Scientist: An arginine on one of the target's helices stands out, surrounded by histidine, glutamine and acidic side chains from an 88-residue minibinder. The target is a phosphotyrosine protein phosphatase I domain-containing protein from Xanthobacter.

The target sequence is: MPMTGRPTVLFVCPDNAGTSLMAEAIALHGHRGLRPFSAAALVPGAVDPALIDCLQAARVPADGLSAKPAGVFGLSGAPRLDVVVALGAQAWRALRRQPFIGLLRFEFWQLPEVARDEGLAARRAAYRTLLPDLDGAIGRLEERIALRMARAAA

The starting binder is: GLLSKKEIKELEKEHKEEIKEAGKKFKNPEDVHKEQDKIEEELKEIRLAGLITEKEEEQLLNKFAVIFGFYIQLLLGESFYVIDFGAQ

Folding the sequences together gives this model.
């Protein structure tokens, strides 16, 4: 087995401007068993400054986060994906027909919606509340993938 | 929309039974996508008729999408994981 073969995970929410970026950042900086990316199932939005504030307050590096459409992962040269995590059924409904989807393992994580029309303080609080739950879920995902890889090697 | 909360629950139940019955015959993921397309069109027609709102339609479609996701993973031989943060 390659020593650097970390499973590649794509976190998808509707606009890739909040929750999927949060998942990517948490996984990248706290879960070394994963190679994380994120994408928008719909039109990419503007990165939510409330999310950036939350990551900074939690000492999670936020540099390099950007919103991008899921379709880029179907292009030649894109990273191969091992798992797609749909952050809500809306994301899955939008994503299900993308060319790369048909053979991939999926998980559904139903997150509380962080509404774009809420005030900045409310959005910060929503992300702050979500962060430990999301961190725990990512850790359990990492464990499930590691266990699956160990079983396949036996 | 014109339907009460109780009537919407019954509509949900009826469509879930339809999906389960169709699920007995799914052979590949494309069968699942075709059934999901059918259900989505049926709910669109119900919304256009004024029986449910756009918000109610979205909620029903989201619930059904989880069921369809289960069938896709089953046909691919994968475990299916649903994690619900929004229960709080």
């Amino acid at each position: 087995m390659p020593m650097t073969g970390r499973p590649t995970v794509l976190f998808v929410c509707p606009d890739n401007a909040g929750t999927s970026l949060m998942a990517e950042a948490i996984a990248l900086h706290g879960h070394r068993g994963l190679r994380p990316f994120s994408a928008a199932a719909l039109v990419p939005g503007a990165v939510d400054p409330a999310l950036i504030d939350c990551l900074q307050a939690a000492r999670v590096p936020a540099d390099g986060l950007s919103a991008k459409p899921a379709g880029v992962f179907g292009l030649s040269g894109a990273p191969r994906l091992d798992v797609v995590v749909a952050l809500g059924a809306q994301a899955w409904r939008a994503l299900r027909r993308q060319p790369f989807i048909g053979l991939l393992r999926f998980e559904f994580w139903q997150l509380p919606e962080v509404a774009r029309d809420e005030g900045l303080a409310a959005r910060r609080a929503a992300y702050r509340t979500l962060l430990p739950d999301l961190d725990g879920a990512i850790g359990r995902l990492e464990e499930r993938i590691a266990l699956r890889m160990a079983r396949a090697a036996a | 929309g014109l339907l009460s909360k109780k009537e919407i629950k019954e509509l949900e139940k009826e469509h879930k039974e339809e999906i389960k019955e169709a699920g007995k015959k799914f052979k590949n993921p494309e069968d699942v996508h075709k059934e999901q397309d059918k259900i989505e069109e049926e709910l669109k027609e119900i919304r256009l008729a004024g029986l449910i709102t756009e918000k109610e339609e979205e909620q029903l479609l989201n619930k059904f999408a989880v069921i369809f996701g289960f069938y896709i993973q089953l046909l691919l031989g994968e475990s299916f994981y649903v994690i619900d943060f929004g229960a709080q």

How do they meet?

Colleague: That arginine is the target's R96, which faces binder helix 2. Helix 3 lies against target R93 and F108, and a binder strand pairs with the target's backbone at F108 and Q110. Every structure and outcome here is a computed view of the interface, with no laboratory measurement behind it.

Scientist: Each substitution is in the binder, and each variant is compared with the best design so far, the incumbent. What does H33E do? H33 rests against target R96 and hydrogen-bonds to it.

Colleague: The predicted effect is strongly negative. The binder has no reliable placement, so there are no new contacts to interpret. Apparently an opposite charge near R96 cannot replace the histidine's fit.

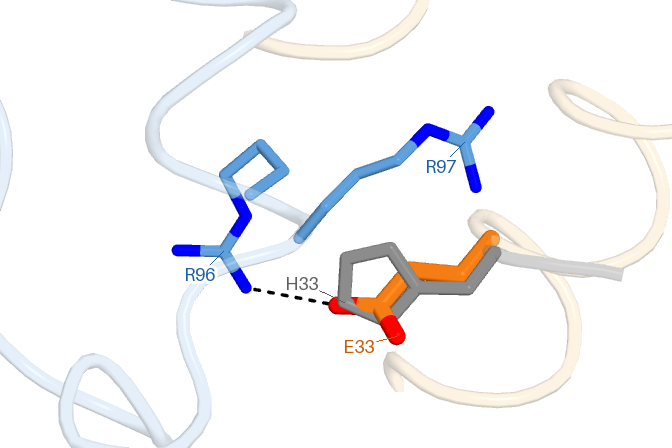
H33E beside target R96 and R97, with the old side chain gray, the new one orange and target residues blue. Dashes in these pictures mark polar contacts in a single prediction; the discussion ignores those that don't recur across predictions.

Scientist: And Q36F? That glutamine also leans on target R96.

Colleague: This variant is predicted to bind far more tightly and becomes the incumbent. F36 contacts target W92, R93 and R96, while binder A65 and I72 also meet W92. The ring probably completes a nonpolar cluster around the tryptophan and the arginines' hydrocarbon stems.

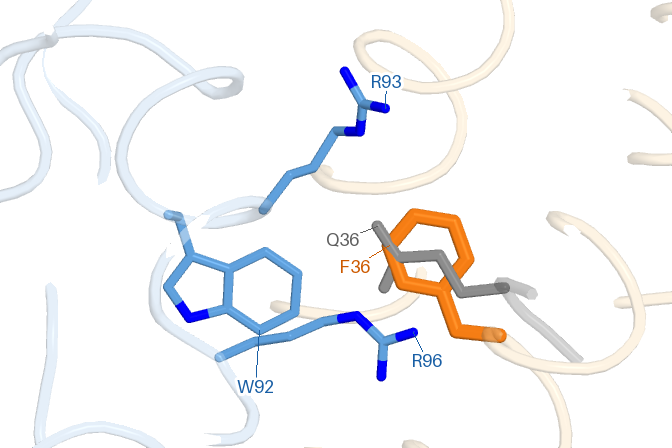
Q36F with target W92, R93 and R96.

Scientist: Binder Q73 touches target F106 and hydrogen-bonds to its backbone. How does Q73Y fare?

Colleague: Predicted binding is about unchanged, and the incumbent stays. Y73 makes no consistent contact, and binder F80 and V82 leave target F108. The glutamine's hydrogen bond seems dispensable.

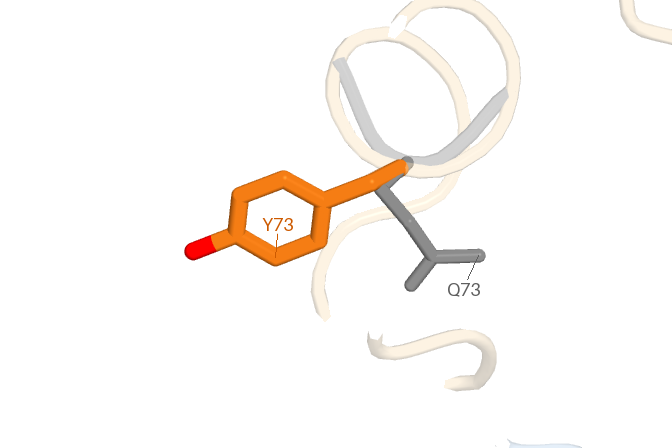
Q73Y, with the old binder overlaid on the new pose and no target residue near enough to draw.

Scientist: What about E40D+L61A? E40 forms a salt bridge with target R96, and L61 lies against target R93.

Colleague: The pair is predicted to strengthen binding, so both join F36 in the incumbent. The shorter side chains keep those contacts. Binder A65 trades its packing against target W92 for a backbone hydrogen bond, and F80 loses target F108. Less bulk may let the helices settle differently, though neither substitution can be credited alone.

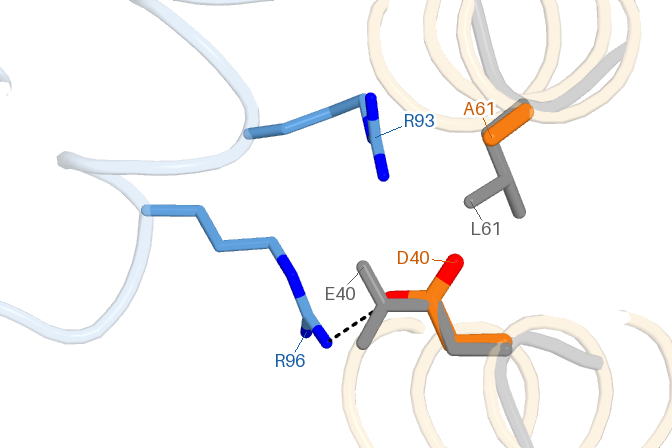
E40D+L61A near target R93 and R96, with the old binder overlaid on the new pose.

Scientist: Take F36P+D84Y. F36 sits among target W92, R93 and R96, while D84, on the strand, touches target Q110.

Colleague: That is a much poorer predicted binder. Y84 still touches Q110, but P36 reaches only R96, and binder H33 loses its hydrogen bonds to that arginine. Proline removes the ring and probably distorts helix 2, although its share is not isolated.

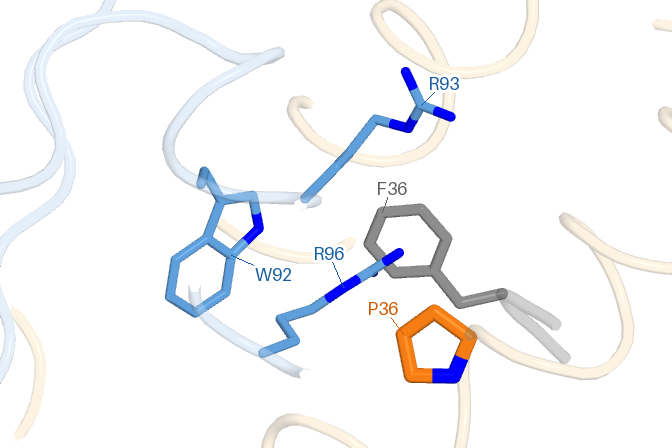
F36P with target W92, R93 and R96.

Scientist: And H33L+F36Q? H33 now hydrogen-bonds to both R96 and R97 of the target, and F36 covers the neighboring W92 patch.

Colleague: Binding is predicted to weaken sharply. L33 touches W92 and R96 without hydrogen bonding, and Q36 keeps only R96. Reversing Q36F plausibly costs a good deal, so the leucine's own effect is uncertain.

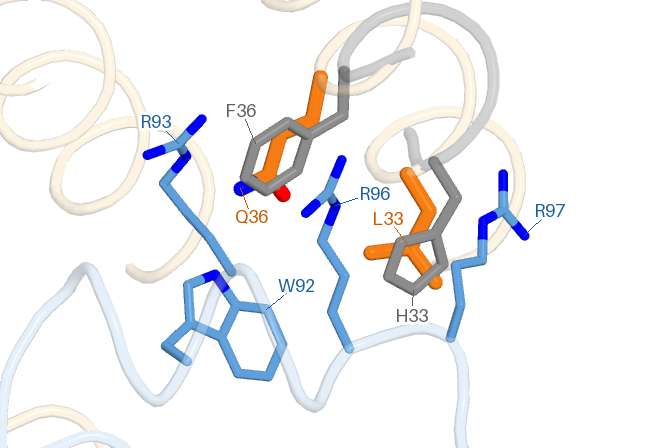
H33L+F36Q with target W92, R93, R96 and R97.

Scientist: What happens with H33E+D84Y, changing the binder's contacts with target R96 and R97, and with Q110?

Colleague: The predicted effect is strongly negative. E33 forms a salt bridge with R96 and Y84 keeps Q110, but the histidine's hydrogen bonds go, as does binder E30's bridge to R97. Given H33E alone, position 33 is the likelier cause.

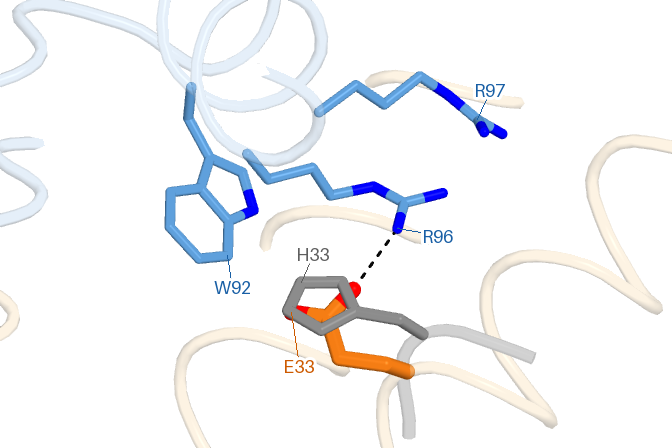
H33E with target W92, R96 and R97.

Scientist: Consider E30W+K34Y in helix 2. E30 pairs with the charge of target R97, which K34 only grazes.

Colleague: This variant is predicted to bind far more weakly. W30 meets target F106 instead, Y34 finds no lasting partner, and binder H33 loses its hydrogen bonds to R96. Together, the bulky rings may shift the helix out of position.

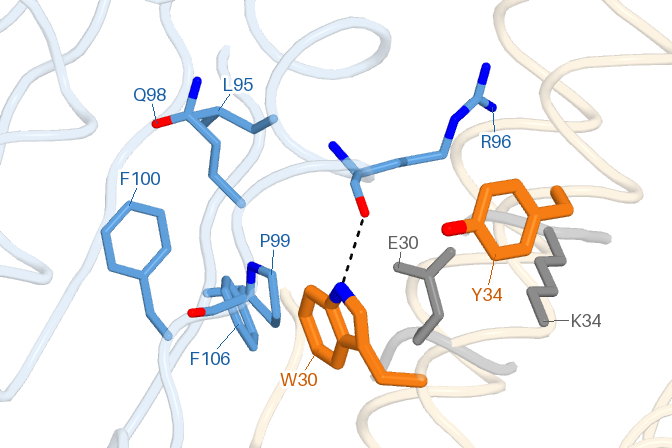
E30W+K34Y near target R96, P99, F100 and F106, with the old binder overlaid on the new pose.

Scientist: How about D37W+S79E? D37 forms salt bridges with target R96 and R97, and S79, in a loop, pairs backbones with target F106.

Colleague: It is a far poorer predicted binder, with no dependable docking arrangement. Replacing an acid beside the arginines with tryptophan is a plausible cause, but the substitutions cannot be separated.

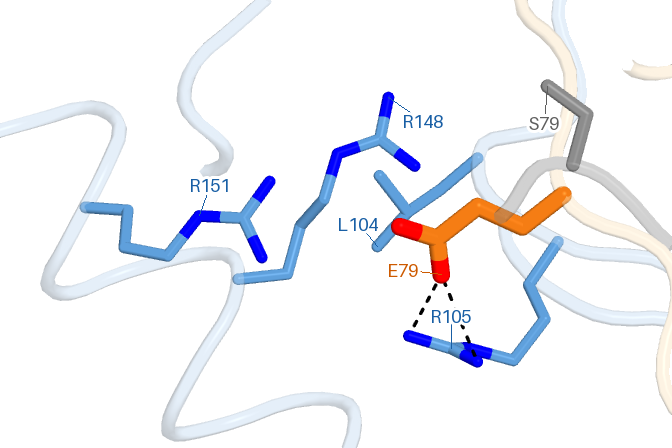
S79E with target L104, R105, R148 and R151.

Scientist: In helix 3, N62 touches target A89 and hydrogen-bonds to R93. What does N62Y do?

Colleague: It is predicted to weaken binding greatly. Y62 reaches target G88, A89, F108, Q110 and the backbone of L111, but the R93 bond disappears, along with binder D40's bridge to R96. The ring seems to win its contacts by displacing the binder.

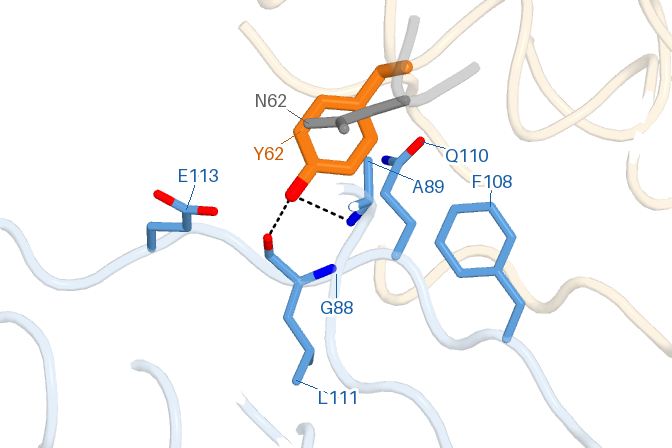
N62Y near target G88, A89, F108, Q110 and L111, with the old binder overlaid on the new pose.

Scientist: And G69M, further along that helix? The glycine just brushes target W92 and F108.

Colleague: The predicted effect is large and negative. M69 contacts both, plus target A89, yet binder V66 loses target F108 and Q110, and A65 loses its bond to W92. Glycine probably allows a close approach that methionine obstructs.

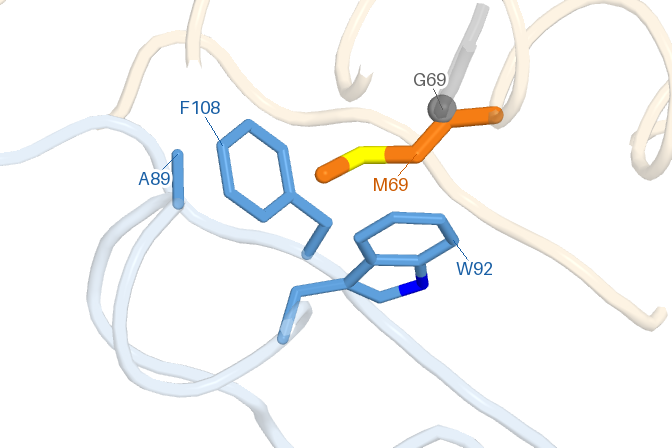
G69M with target A89, W92 and F108.

Scientist: On the binder strand, F80 nestles against target W92 and F106. What of F80H?

Colleague: That variant is predicted to bind more weakly. H80 keeps F106 and hydrogen-bonds to W92, but the polar bond apparently does not repay the lost nonpolar packing.

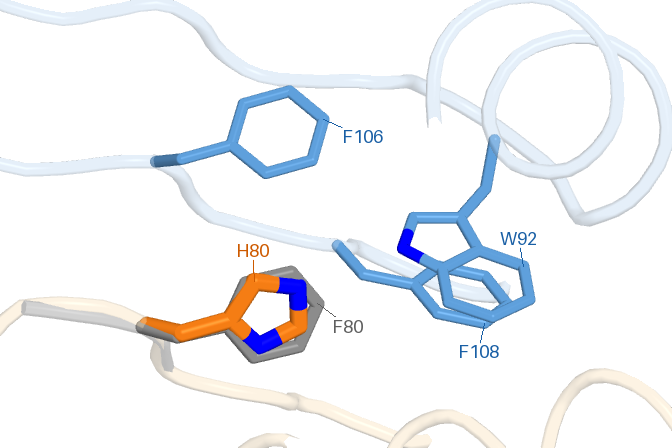
F80H with target W92, F106 and F108.

Scientist: What about H33D+D84S? Again, the histidine engages target R96 and R97, and the aspartate touches Q110.

Colleague: It is a much poorer predicted binder. D33 bridges to R96, S84 hardly reaches Q110, and binder E30 loses its bridge to R97. The result fits a preference for histidine over acids at 33, though S84 may contribute.

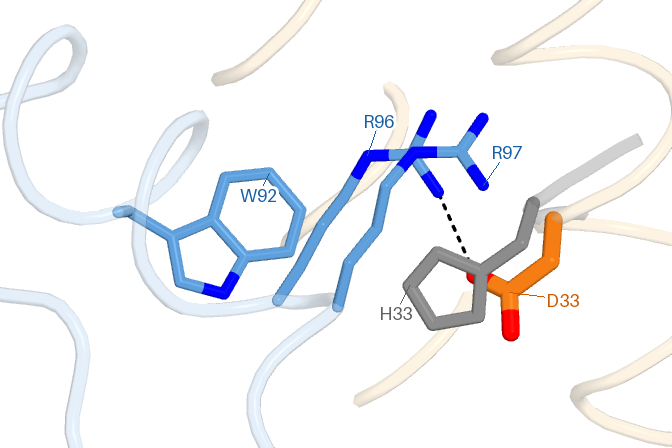
H33D with target W92, R96 and R97.

Scientist: And F80L, replacing the ring that lies against target W92 and F106?

Colleague: Predicted binding is far weaker. L80 retains both partners and adds target E107, while binder E78 loses its backbone bond to target R105. These contacts hardly explain so large a drop. Since histidine costs less, a flat ring may matter.

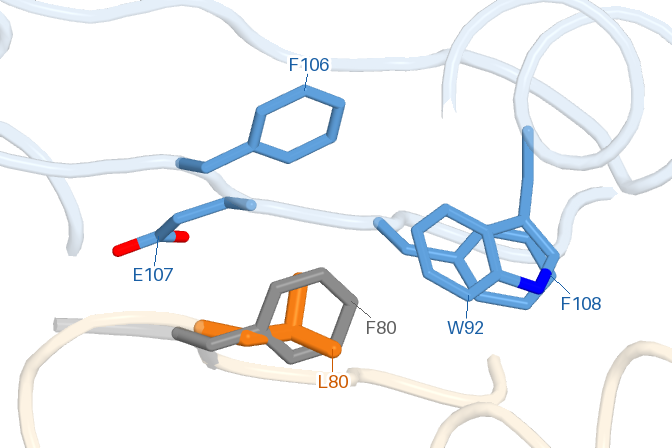
F80L with target W92, F106, E107 and F108.

Scientist: Take E78A+F85H. E78 makes that R105 bond. F85, just past the strand, pairs backbones with target Q110 and sits among residues including W109, L111, L130, L134 and A137.

Colleague: The predicted effect is strongly negative. A78 scarcely meets R105, and H85 touches only target P112 and T129. Vacating the largely hydrophobic pocket is a likely cost, although E78A could share the blame.

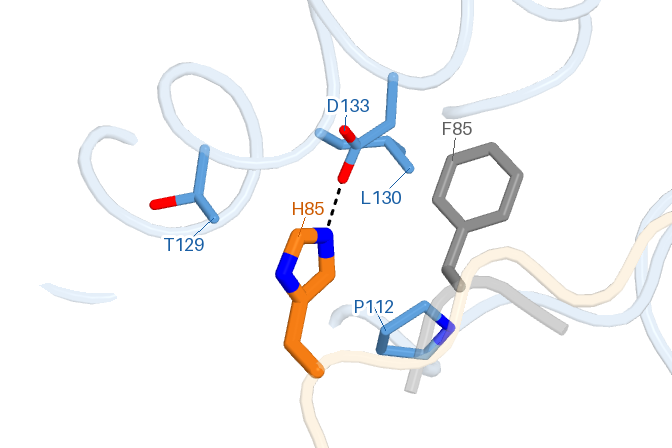
F85H near target P112, T129, L130 and D133, with the old binder overlaid on the new pose.

Scientist: What does F36E do, where the ring contacts target W92, R93 and R96?

Colleague: It is predicted to weaken binding severely, and no trustworthy pose emerges. Despite the flanking arginines, this spot seems to need nonpolar surface more than negative charge.

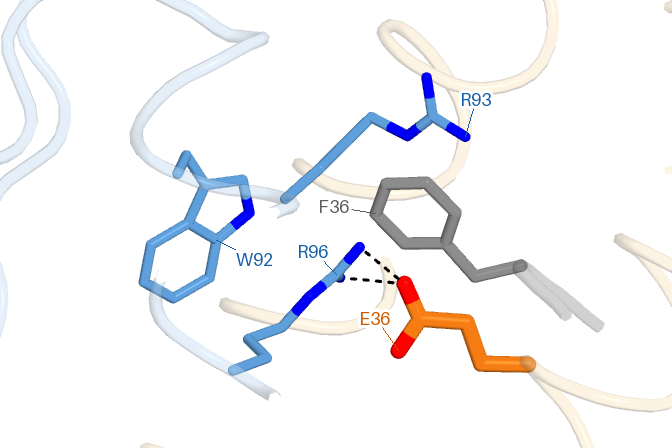
F36E with target W92, R93 and R96.

Scientist: Which design comes out best?

Colleague: The one carrying Q36F+E40D+L61A, a far better predicted binder than the start, with a confidently modelled interface.

Its sequence is: GLLSKKEIKELEKEHKEEIKEAGKKFKNPEDVHKEFDKIDEELKEIRLAGLITEKEEEQLANKFAVIFGFYIQLLLGESFYVIDFGAQ

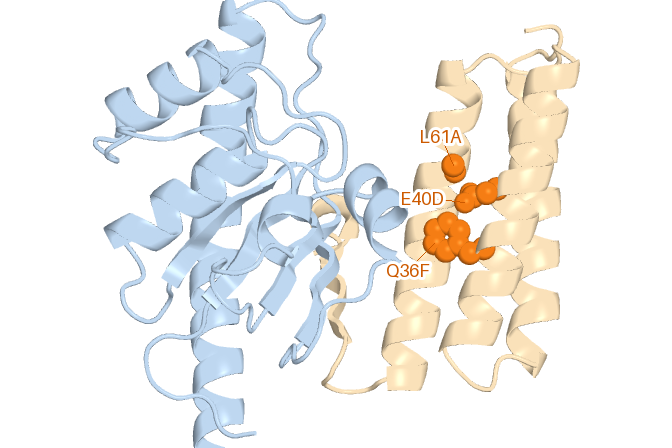
The whole final complex, with the target pale blue, the binder pale orange and side chains that differ from the start as orange spheres.

Scientist: So what does this target want from a binder?

Colleague: On helix 2, the predictions favor phenylalanine at 36 against target W92, R93 and R96, with a hydrogen-bonding histidine at 33 and acids at 30, 37 and 40 facing the R96 and R97 pair. On helix 3, they favor asparagine at 62, glycine at 69, and alanine at 61 when combined with aspartate at 40. The best design also pairs its backbone along target F106 to Q110, setting binder F80 against W92 and F106 and binder F85 in the hydrophobic pocket, though the support for 30, 37 and 85 comes from paired substitutions. The predictions argue against acids at 33 or 36, bulk at 62 or 69, and giving up those phenylalanines, even when the replacement offers a new contact.